# An antibody Fv against a DUF7352 domain-containing protein

The target was a DUF7352 domain-containing protein from candidate bacterial phyla, possibly a single domain of it: MRTIYKYPIPIEGAFEIELPTGAMILSFQSQNGVPCIWAMVDTGFVEEERSFRLFGTGHPIGNIPKGVSLHYIGTMQQSQIPPLVWHLFEEAKK

The starting antibody Fv was: VH: QVQLQQPGADLVRPGVSVKLSCKASGYDIILHGTNWVKQRPGQGLEWIGMIYAILDRIRLSQKFKDKATLTVDKSSSTAYMQLSSPTSEDSAVYYCARNSPLGWAFDYWGQGTLVTVSA VL: DIVLTQSPASLTVSLGQRATISCRASKSIPENEWLDQEWYQQKPGQPPKLLIYRDSFLESGIPARFSGSGSRTDFTLTINPVEADDVATYYCQQSGPRTRTFGGGTKLEIK

Backbone model:
């Protein structure tokens, strides 16, 4: 069955989550103070591990490993005072 | 202000499991990984493991797989580490530390709990 | 598993001089994997304090006389100039998706 699921995520510089194969990530937003991604999924597919990187505005990204690319997903404002703004990327191997 | 509060000391009899606490304030404990670090007197730092409450994920170093159990109680904003079957080798200071949102650095640390396993 | 070897085990310097602490990994993390390198300061009776994260960036509130540099296998903390407040033990760390390793520590003393 094709549908849209919500996946809460940590405020961590790197993390992995299990998603059905072929899941299409739609957005990255806060819901009631919890950072989440929404993805279009097919619930009949096996799950696979997908890898993500989270960066704050002005935070160093560092050296991207050889053969790795970052695909931008979205930006979420966690708070205005102090301003905490997070940028989510999915890690892909070349 | 981000703070991690730990009891200063715990006296433990050999073989009696002990549960160490780490109370977080100033942030949501489920959104950040909580790490545990061992330091024997006069010695260096050893990473025990971590727990990501929001992902229901626990990672333990190989050395501590059968020694440590990590949990989080969201309602009290407290992380716990249970040491099973303590021996004198478990006498140490135990720190809890928060993962930095910048990566894998530990940006805030508790003051540590001195565990003494009586002979 | 990776072992981090710090050298020297202890270091004595004069005020105002440069101190250099080295950290060497027993093997290299593959270049296609993320790897961050940290430095911590620890004074007696206190928890460790983060100085340097992601190889070379200063944590908030840390003086610019601390700096980190090096490669994935050999990296250093430099303190220049050394001040009296810098008497402490220093630990390197390598961290990544599957890596959490501390060095053995380096005790810094002032002549």
């Amino acid at each position: 069955m094709r549908t849209i699921y919500k996946y809460p995520i940590p405020i961590e510089g790197a993390f992995e989550i299990e998603l059905p194969t072929g899941a299409m990530i739609l957005s990255f937003q806060s819901q009631n103070g919890v950072p989440c991604i929404w993805a279009m999924v097919d619930t009949g597919f096996v799950e696979e591990e997908r890898s993500f990187r989270l960066f704050g505005t002005g935070h160093p990204i560092g050296n991207i490993p050889k053969g790795v690319s970052l695909h931008y997903i979205g930006t979420m404002q966690q708070s205005q005072i102090p301003p905490l703004v997070w940028h989510l990327f999915e890690e892909a191997k070349k | 202000q981000v703070q991690l509060q730990q009891p200063g000391a715990d006296l433990v009899r050999p073989g009696v499991s002990v549960k160490l606490s780490c109370k977080a304030s100033g942030y949501d404990i489920i959104l950040h990984g909580t790490n545990w670090v061992k330091q024997r007197p006069g010695q260096g730092l050893e990473w025990i493991g971590m727990i990501y409450a929001i992902l229901d994920r626990i990672r333990l170093s190989q050395k501590f797989k059968d020694k440590a159990t990590l949990t989080v109680d969201k309602s009290s904003s407290t992380a716990y580490m249970q040491l099973s079957s303590p021996t004198s080798e478990d006498s140490a200071v135990y720190y809890c530390a928060r993962n930095s949102p910048l990566g894998w650095a530990f940006d805030y640390w508790g003051q540590g709990t001195l565990v003494t396993v009586s002979a | 598993d990776i072992v981090l070897t710090q050298s020297p085990a202890s270091l004595t310097v004069s005020l105002g001089q440069r101190a250099t602490i080295s950290c060497r990994a027993s093997k290299s993390i593959p270049e296609n994997e993320w790897l961050d390198q940290e430095w911590y300061q620890q004074k007696p009776g206190q928890p460790p304090k983060l100085l340097i994260y992601r190889d070379s960036f200063l944590e908030s509130g840390i003086p610019a006389r601390f700096s980190g540099s090096g490669s994935r296998t050999d990296f250093t903390l430099t303190i220049n100039p050394v001040e009296a407040d810098d008497v402490a033990t220093y630990y390197c760390q390598q961290s990544g998706p599957r890596t959490r390793t501390f060095g053995g520590g380096t005790k810094l003393e002032i002549k």

Binder residues carry H: (heavy) or L: (light), and target residues have no prefix. Numbering is sequential along each chain. All structures were predicted, and the outcomes came from scoring their interfaces rather than from measurement.

At the start, the heavy chain lay mainly along target P8–E16, which combines hydrophobic residues with the acidic E12 and E16. The light chain covered the P60–K66 loop and a patch including R53, L70 and E91. Each design was made from, and compared with, the best so far, called the baseline.

## CDR-L2 and the heavy-chain loops

L:Y53->W + L:R54->H, at the framework boundary of CDR-L2, scored level with the baseline and was not retained. Tryptophan rested on P60 as tyrosine had. Histidine removed a positive charge near target R53 and hydrogen-bonded to the backbone of I61 and G62 instead of P60, without evident net benefit.

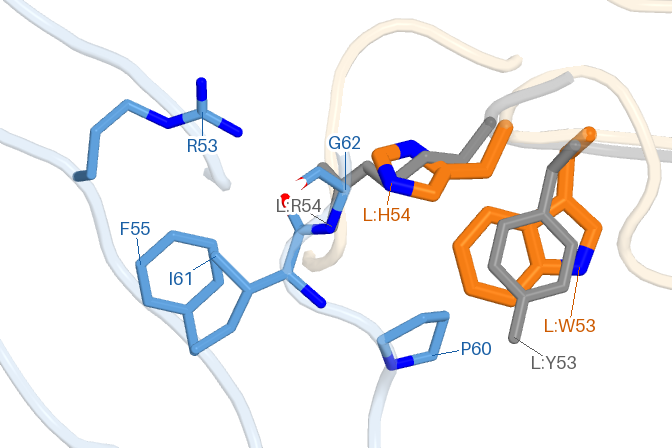
L:Y53->W + L:R54->H is shown with old side chains in gray, new ones in orange, and target R53, F55, P60, I61 and G62 in blue. These views use one predicted model apiece and draw its polar contacts as dashes; only those that persist from model to model count as bonds in the text.

H:S100->T in CDR-H3 made no appreciable difference to the modelled interaction, and the baseline stayed. Serine only grazed E12 and G13, and threonine only E12, so the added methyl group apparently had little to engage.

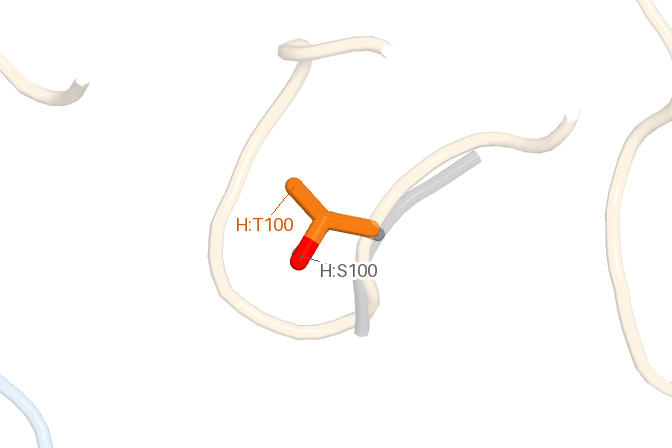
H:S100->T is shown with no target residue close enough to draw.

H:I54->Y in CDR-H2 gave a far poorer predicted binder. Isoleucine had lain across P8, I9 and P10, whereas tyrosine retained only P8. The salt bridges from H:R57 and H:R59 to E16 also disappeared, suggesting that the large ring disturbed the seating of the loop.

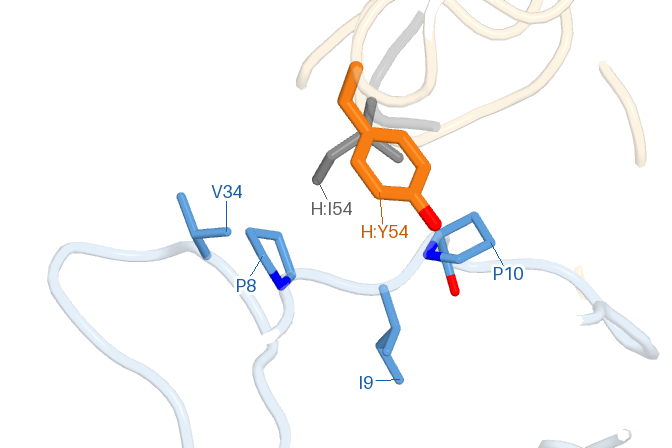
H:I54->Y is shown beside target P8, I9, P10 and V34.

With H:I54->D, the modelled interaction became much weaker. Aspartate scarcely reached P8 and lost I9 and P10, a nonpolar surface that offers little compensation for desolvating a charge. Both replacements pointed to a need for aliphatic packing, and isoleucine was kept.

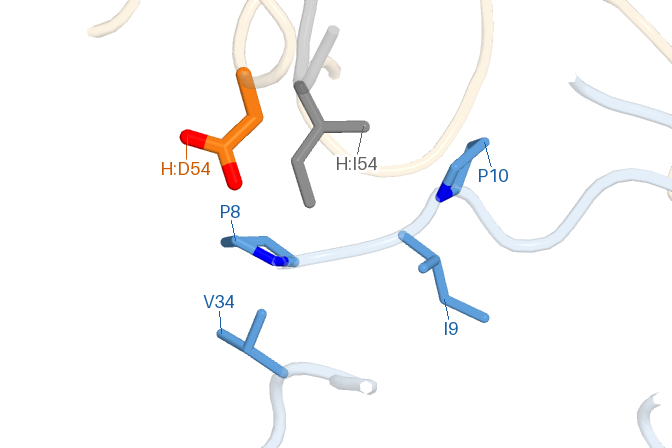
H:I54->D is shown against target P8, I9, P10 and V34.

## Aromatic and aliphatic contacts on both chains

L:W34->I in CDR-L1 was inferior by the score. Tryptophan had spanned R53, I64, P65, L70 and E91 and hydrogen-bonded to E91. Isoleucine touched only E91, so hydrophobicity alone apparently could not replace the broad indole ring.

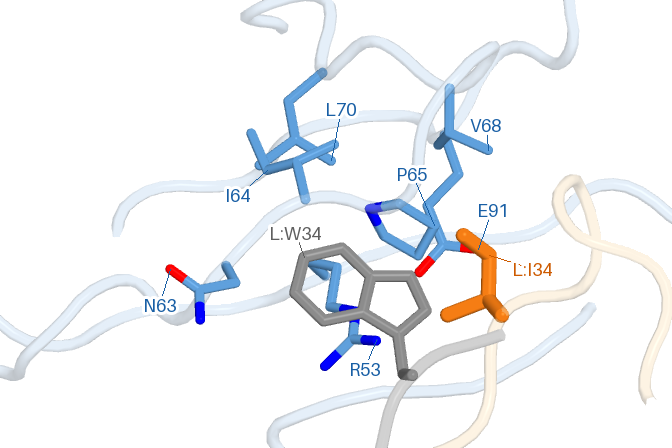
L:W34->I is shown among target residues including R53, I64, P65, L70 and E91.

H:L55->I in CDR-H2 produced a comparable predicted binder. The isomer preserved the contact with P10 and added I17, suggesting that either aliphatic shape suited this surface.

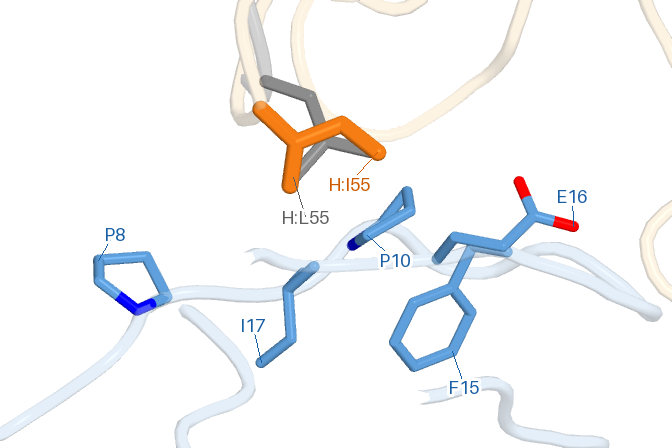
H:L55->I is shown near target P8, P10, F15, E16 and I17.

In the same loop, H:Y52->F left the score essentially unchanged. Both rings lay against E12, and the tyrosine hydroxyl seemed dispensable.

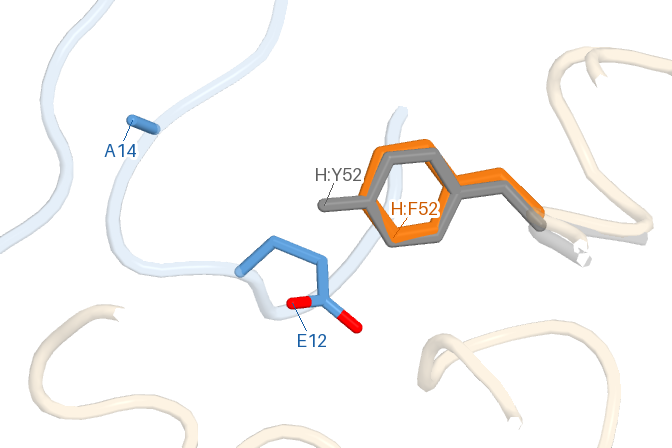
H:Y52->F is shown with target E12 and A14.

The framework mutation L:Y53->F was neutral by the score. Phenylalanine covered P60 just as tyrosine and tryptophan had, consistent with the general tendency of aromatic rings to stack on proline.

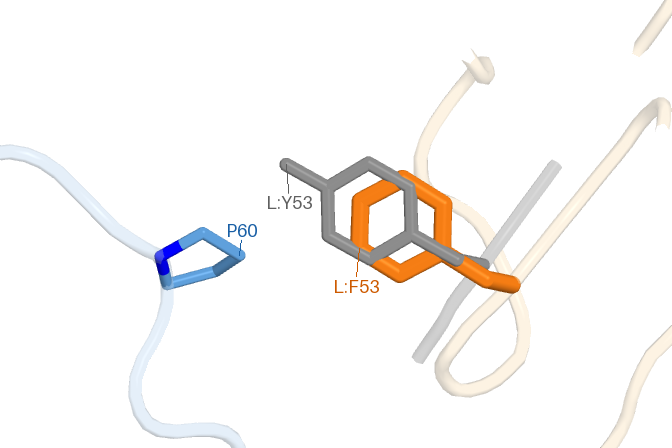
L:Y53->F is shown next to target P60.

After H:P101->I in CDR-H3, the modelled interaction was about as strong as before. Isoleucine preserved the W86 contact and the main-chain hydrogen bond to G13, and also reached I11 and H59. Loss of the H:R57 salt bridge to E16 may have offset these additions. The starting Fv remained the baseline.

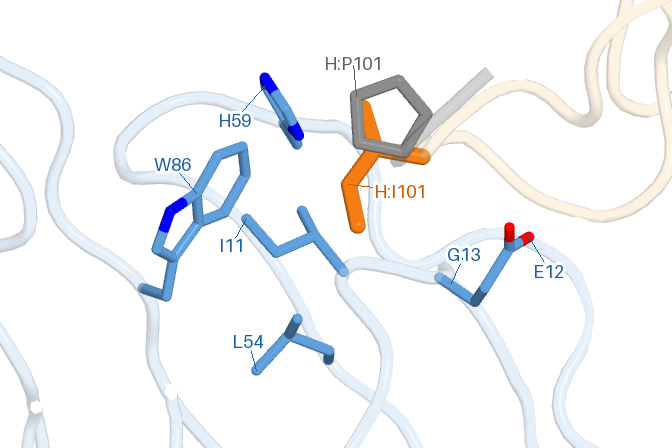
H:P101->I is shown with target residues including I11, G13, H59 and W86.

## CDR-H3, CDR-L1 and their neighbours

H:L31->M + H:L102->W, in CDR-H1 and CDR-H3, yielded a poorer predicted binder and was dropped. Methionine reproduced leucine's contacts with I11 and P35, while tryptophan extended from H59 to G56 and W86. The contacts did not explain the decline, and neither mutation was tested alone.

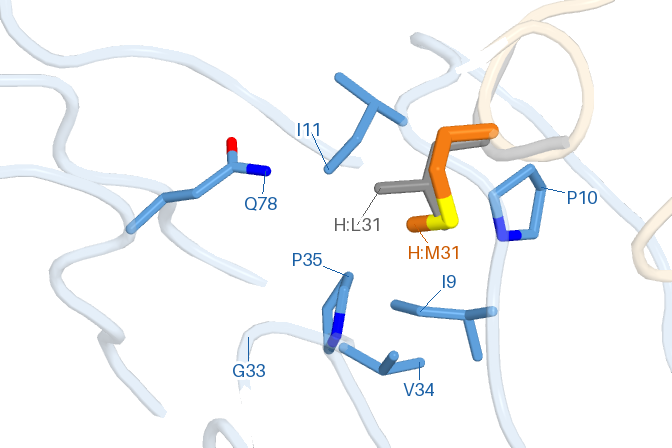
H:L31->M is shown among target residues including P10, I11, V34 and P35.

H:L102->K + L:N32->S, in CDR-H3 and CDR-L1, was superior by the score and became the baseline. Lysine lay against H59 as leucine had. Asparagine had only brushed P65, K66 and V68, whereas the smaller serine settled against G67 and K93.

Elsewhere, H:H32 and H:W104 gained hydrogen bonds to the target backbone, and H:R59 paired with E49. The H:R57 bridge to E16 and light-chain hydrogen bonds to K66 and E91 were lost. The benefit may have reflected this wider adjustment and could not be assigned to either mutation.

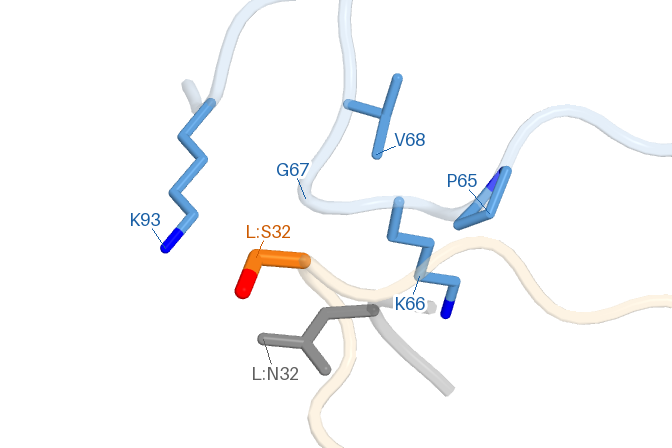
L:N32->S is shown beside target P65, K66, G67, V68 and K93.

H:S100->Q + L:S32->L, in the same two loops, greatly weakened the modelled interaction. Glutamine made no stable target contact where serine had made marginal ones. Leucine lost G67 and hardly reached K93, and the main-chain hydrogen bond between L:E31 and G67 vanished. Larger side chains may have fitted these loops badly, although their separate effects were unresolved.

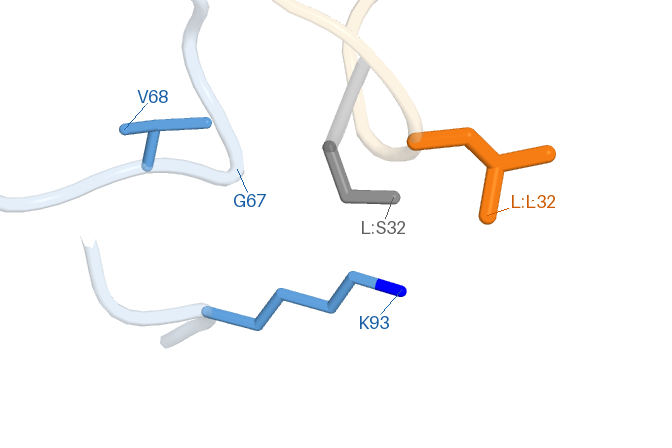
L:S32->L is shown near target G67, V68 and K93.

H:R57->N + L:W34->R, in CDR-H2 and CDR-L1, was far inferior by the score. Asparagine gave up a hydrogen bond to the E16 backbone and a salt bridge to E49. The new arginine paired with E16 and E91 but abandoned tryptophan's packing against R53, I64, P65, V68 and L70. The new charge pairs apparently could not cover the combined losses, and the baseline stood.

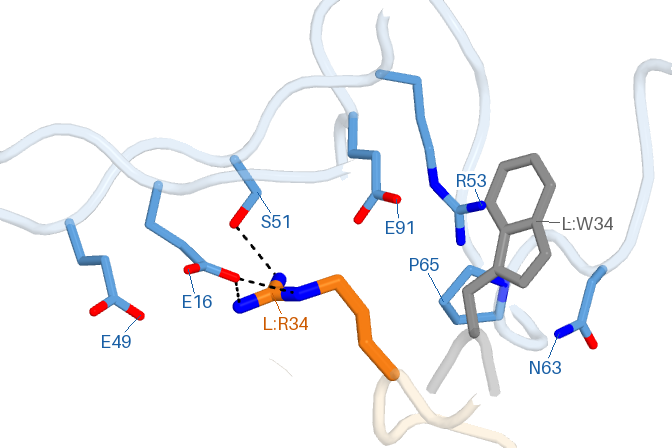
L:W34->R is shown with target residues including E16, R53, P65 and E91.

## The target's E12–E16 stretch and the flanking patches

H:Y52->R in CDR-H2 gave a better predicted binder and was carried forward. Tyrosine had simply rested on E12. Arginine kept that contact, formed salt bridges with E12 and E16, touched F15 and hydrogen-bonded to the A14 backbone. Nearby, H:S100 gained a main-chain bond to G13, although some other CDR-H3 contacts were lost. Since phenylalanine had been neutral here, the gain probably came from arginine's charge and reach.

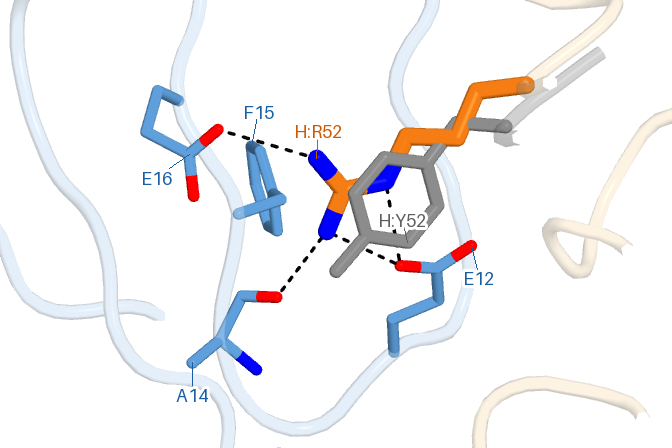
H:Y52->R is shown with target E12, A14, F15 and E16.

The modelled interaction got weaker with H:L55->N + L:W34->Q, in CDR-H2 and CDR-L1. Asparagine lost leucine's contacts with P10 and I17. Glutamine still met R53 and E91 but no longer covered I64, P65, V68 or L70. Both polar replacements removed hydrophobic packing, so either could have contributed, and neither was retained.

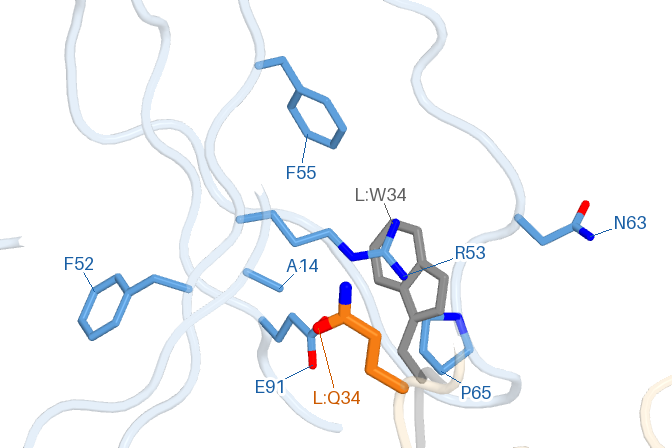
L:W34->Q is shown among target residues including R53, N63, P65 and E91.

H:G103->L in CDR-H3 was inferior to the baseline by the score. Glycine had made a main-chain hydrogen bond with A14, whereas leucine merely skimmed G13. The bond between H:S100 and G13 also went. The absence of a side chain probably allowed the two backbones to approach closely.

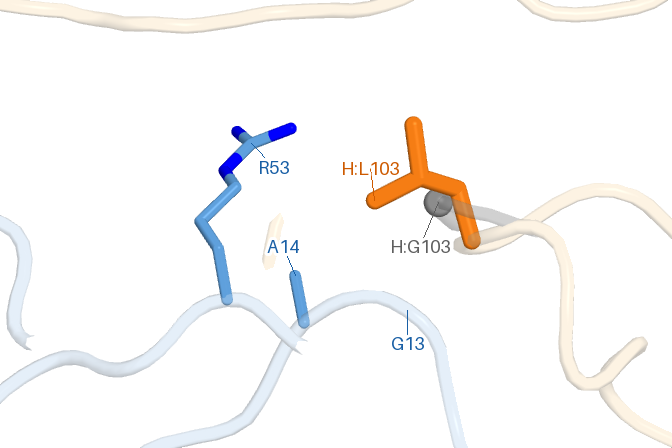
H:G103->L is shown near target G13, A14 and R53.

At the adjacent position, H:W104->R strengthened the modelled interaction and entered the baseline. Tryptophan had lain against A14 and E16, while arginine kept A14 and formed a salt bridge with E16. H:P101 also gained contact with I11, and H:K102 with H59. These gains apparently outweighed the nearby positive charge of target R53 and the loss of bridges from H:R57 to E18 and H:R59 to E16.

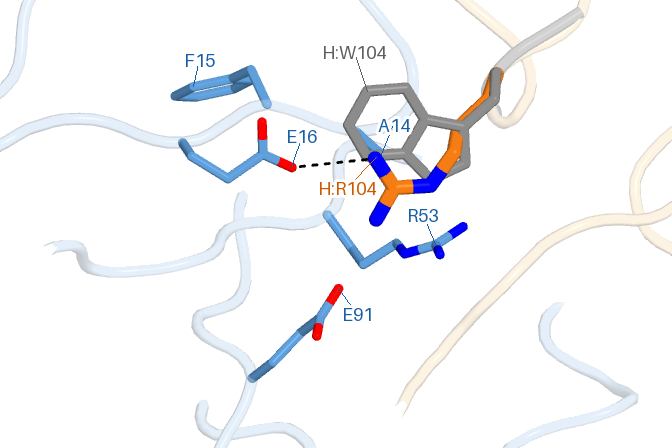
H:W104->R is shown beside target A14, F15, E16, R53 and E91.

H:N99->R + L:F57->D, in CDR-H3 and CDR-L2, made a poorer predicted binder and was not kept. Arginine replaced asparagine's hydrogen bond to E12 with a salt bridge and bonded to the A14 backbone. Aspartate retained P60 but lost phenylalanine's contacts with G62 and N63, and L:R54 lost its hydrogen bonds to both. Reduced light-chain packing or crowding of positive charges near E12 could have been responsible.

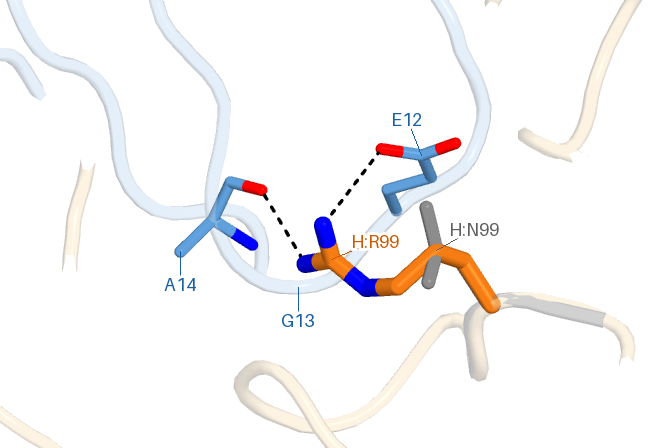
H:N99->R is shown with target E12, G13 and A14.

## The whole interface

The best design carried H:Y52->R + H:L102->K + H:W104->R + L:N32->S and was a far better predicted binder than the starting Fv: VH: QVQLQQPGADLVRPGVSVKLSCKASGYDIILHGTNWVKQRPGQGLEWIGMIRAILDRIRLSQKFKDKATLTVDKSSSTAYMQLSSPTSEDSAVYYCARNSPKGRAFDYWGQGTLVTVSA VL: DIVLTQSPASLTVSLGQRATISCRASKSIPESEWLDQEWYQQKPGQPPKLLIYRDSFLESGIPARFSGSGSRTDFTLTINPVEADDVATYYCQQSGPRTRTFGGGTKLEIK

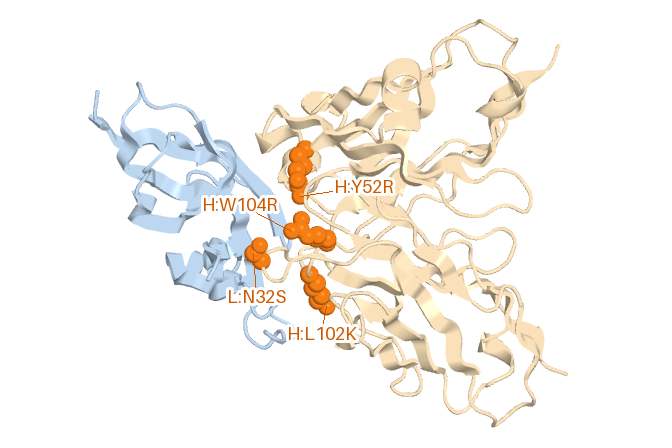
The final complex is shown with the target in pale blue, the binder in pale orange and the side chains that differ from the start as orange spheres.

The predictions favored positive charge facing target E12 and E16, supplied by arginines at H:52 and H:104. Around them, H:L31 and CDR-H3 paired with the target backbone at I11, G13 and A14, and glycine was preferred to leucine at H:103. Lysine at H:102 and serine at L:32 were favored as a pair.

On the flanks, the predictions favored hydrophobic packing: isoleucine at H:54 on P8–P10, leucine or isoleucine at H:55, and tryptophan at L:34 across the patch from R53 to I64, P65 and L70. The rings over P60 appeared worth keeping, although the choice of aromatic at L:53 mattered little. The changes to avoid were a large ring or an acid at H:54, bulk at H:103, and replacement of L:W34. New salt bridges did not rescue designs that also surrendered packing on these flanks.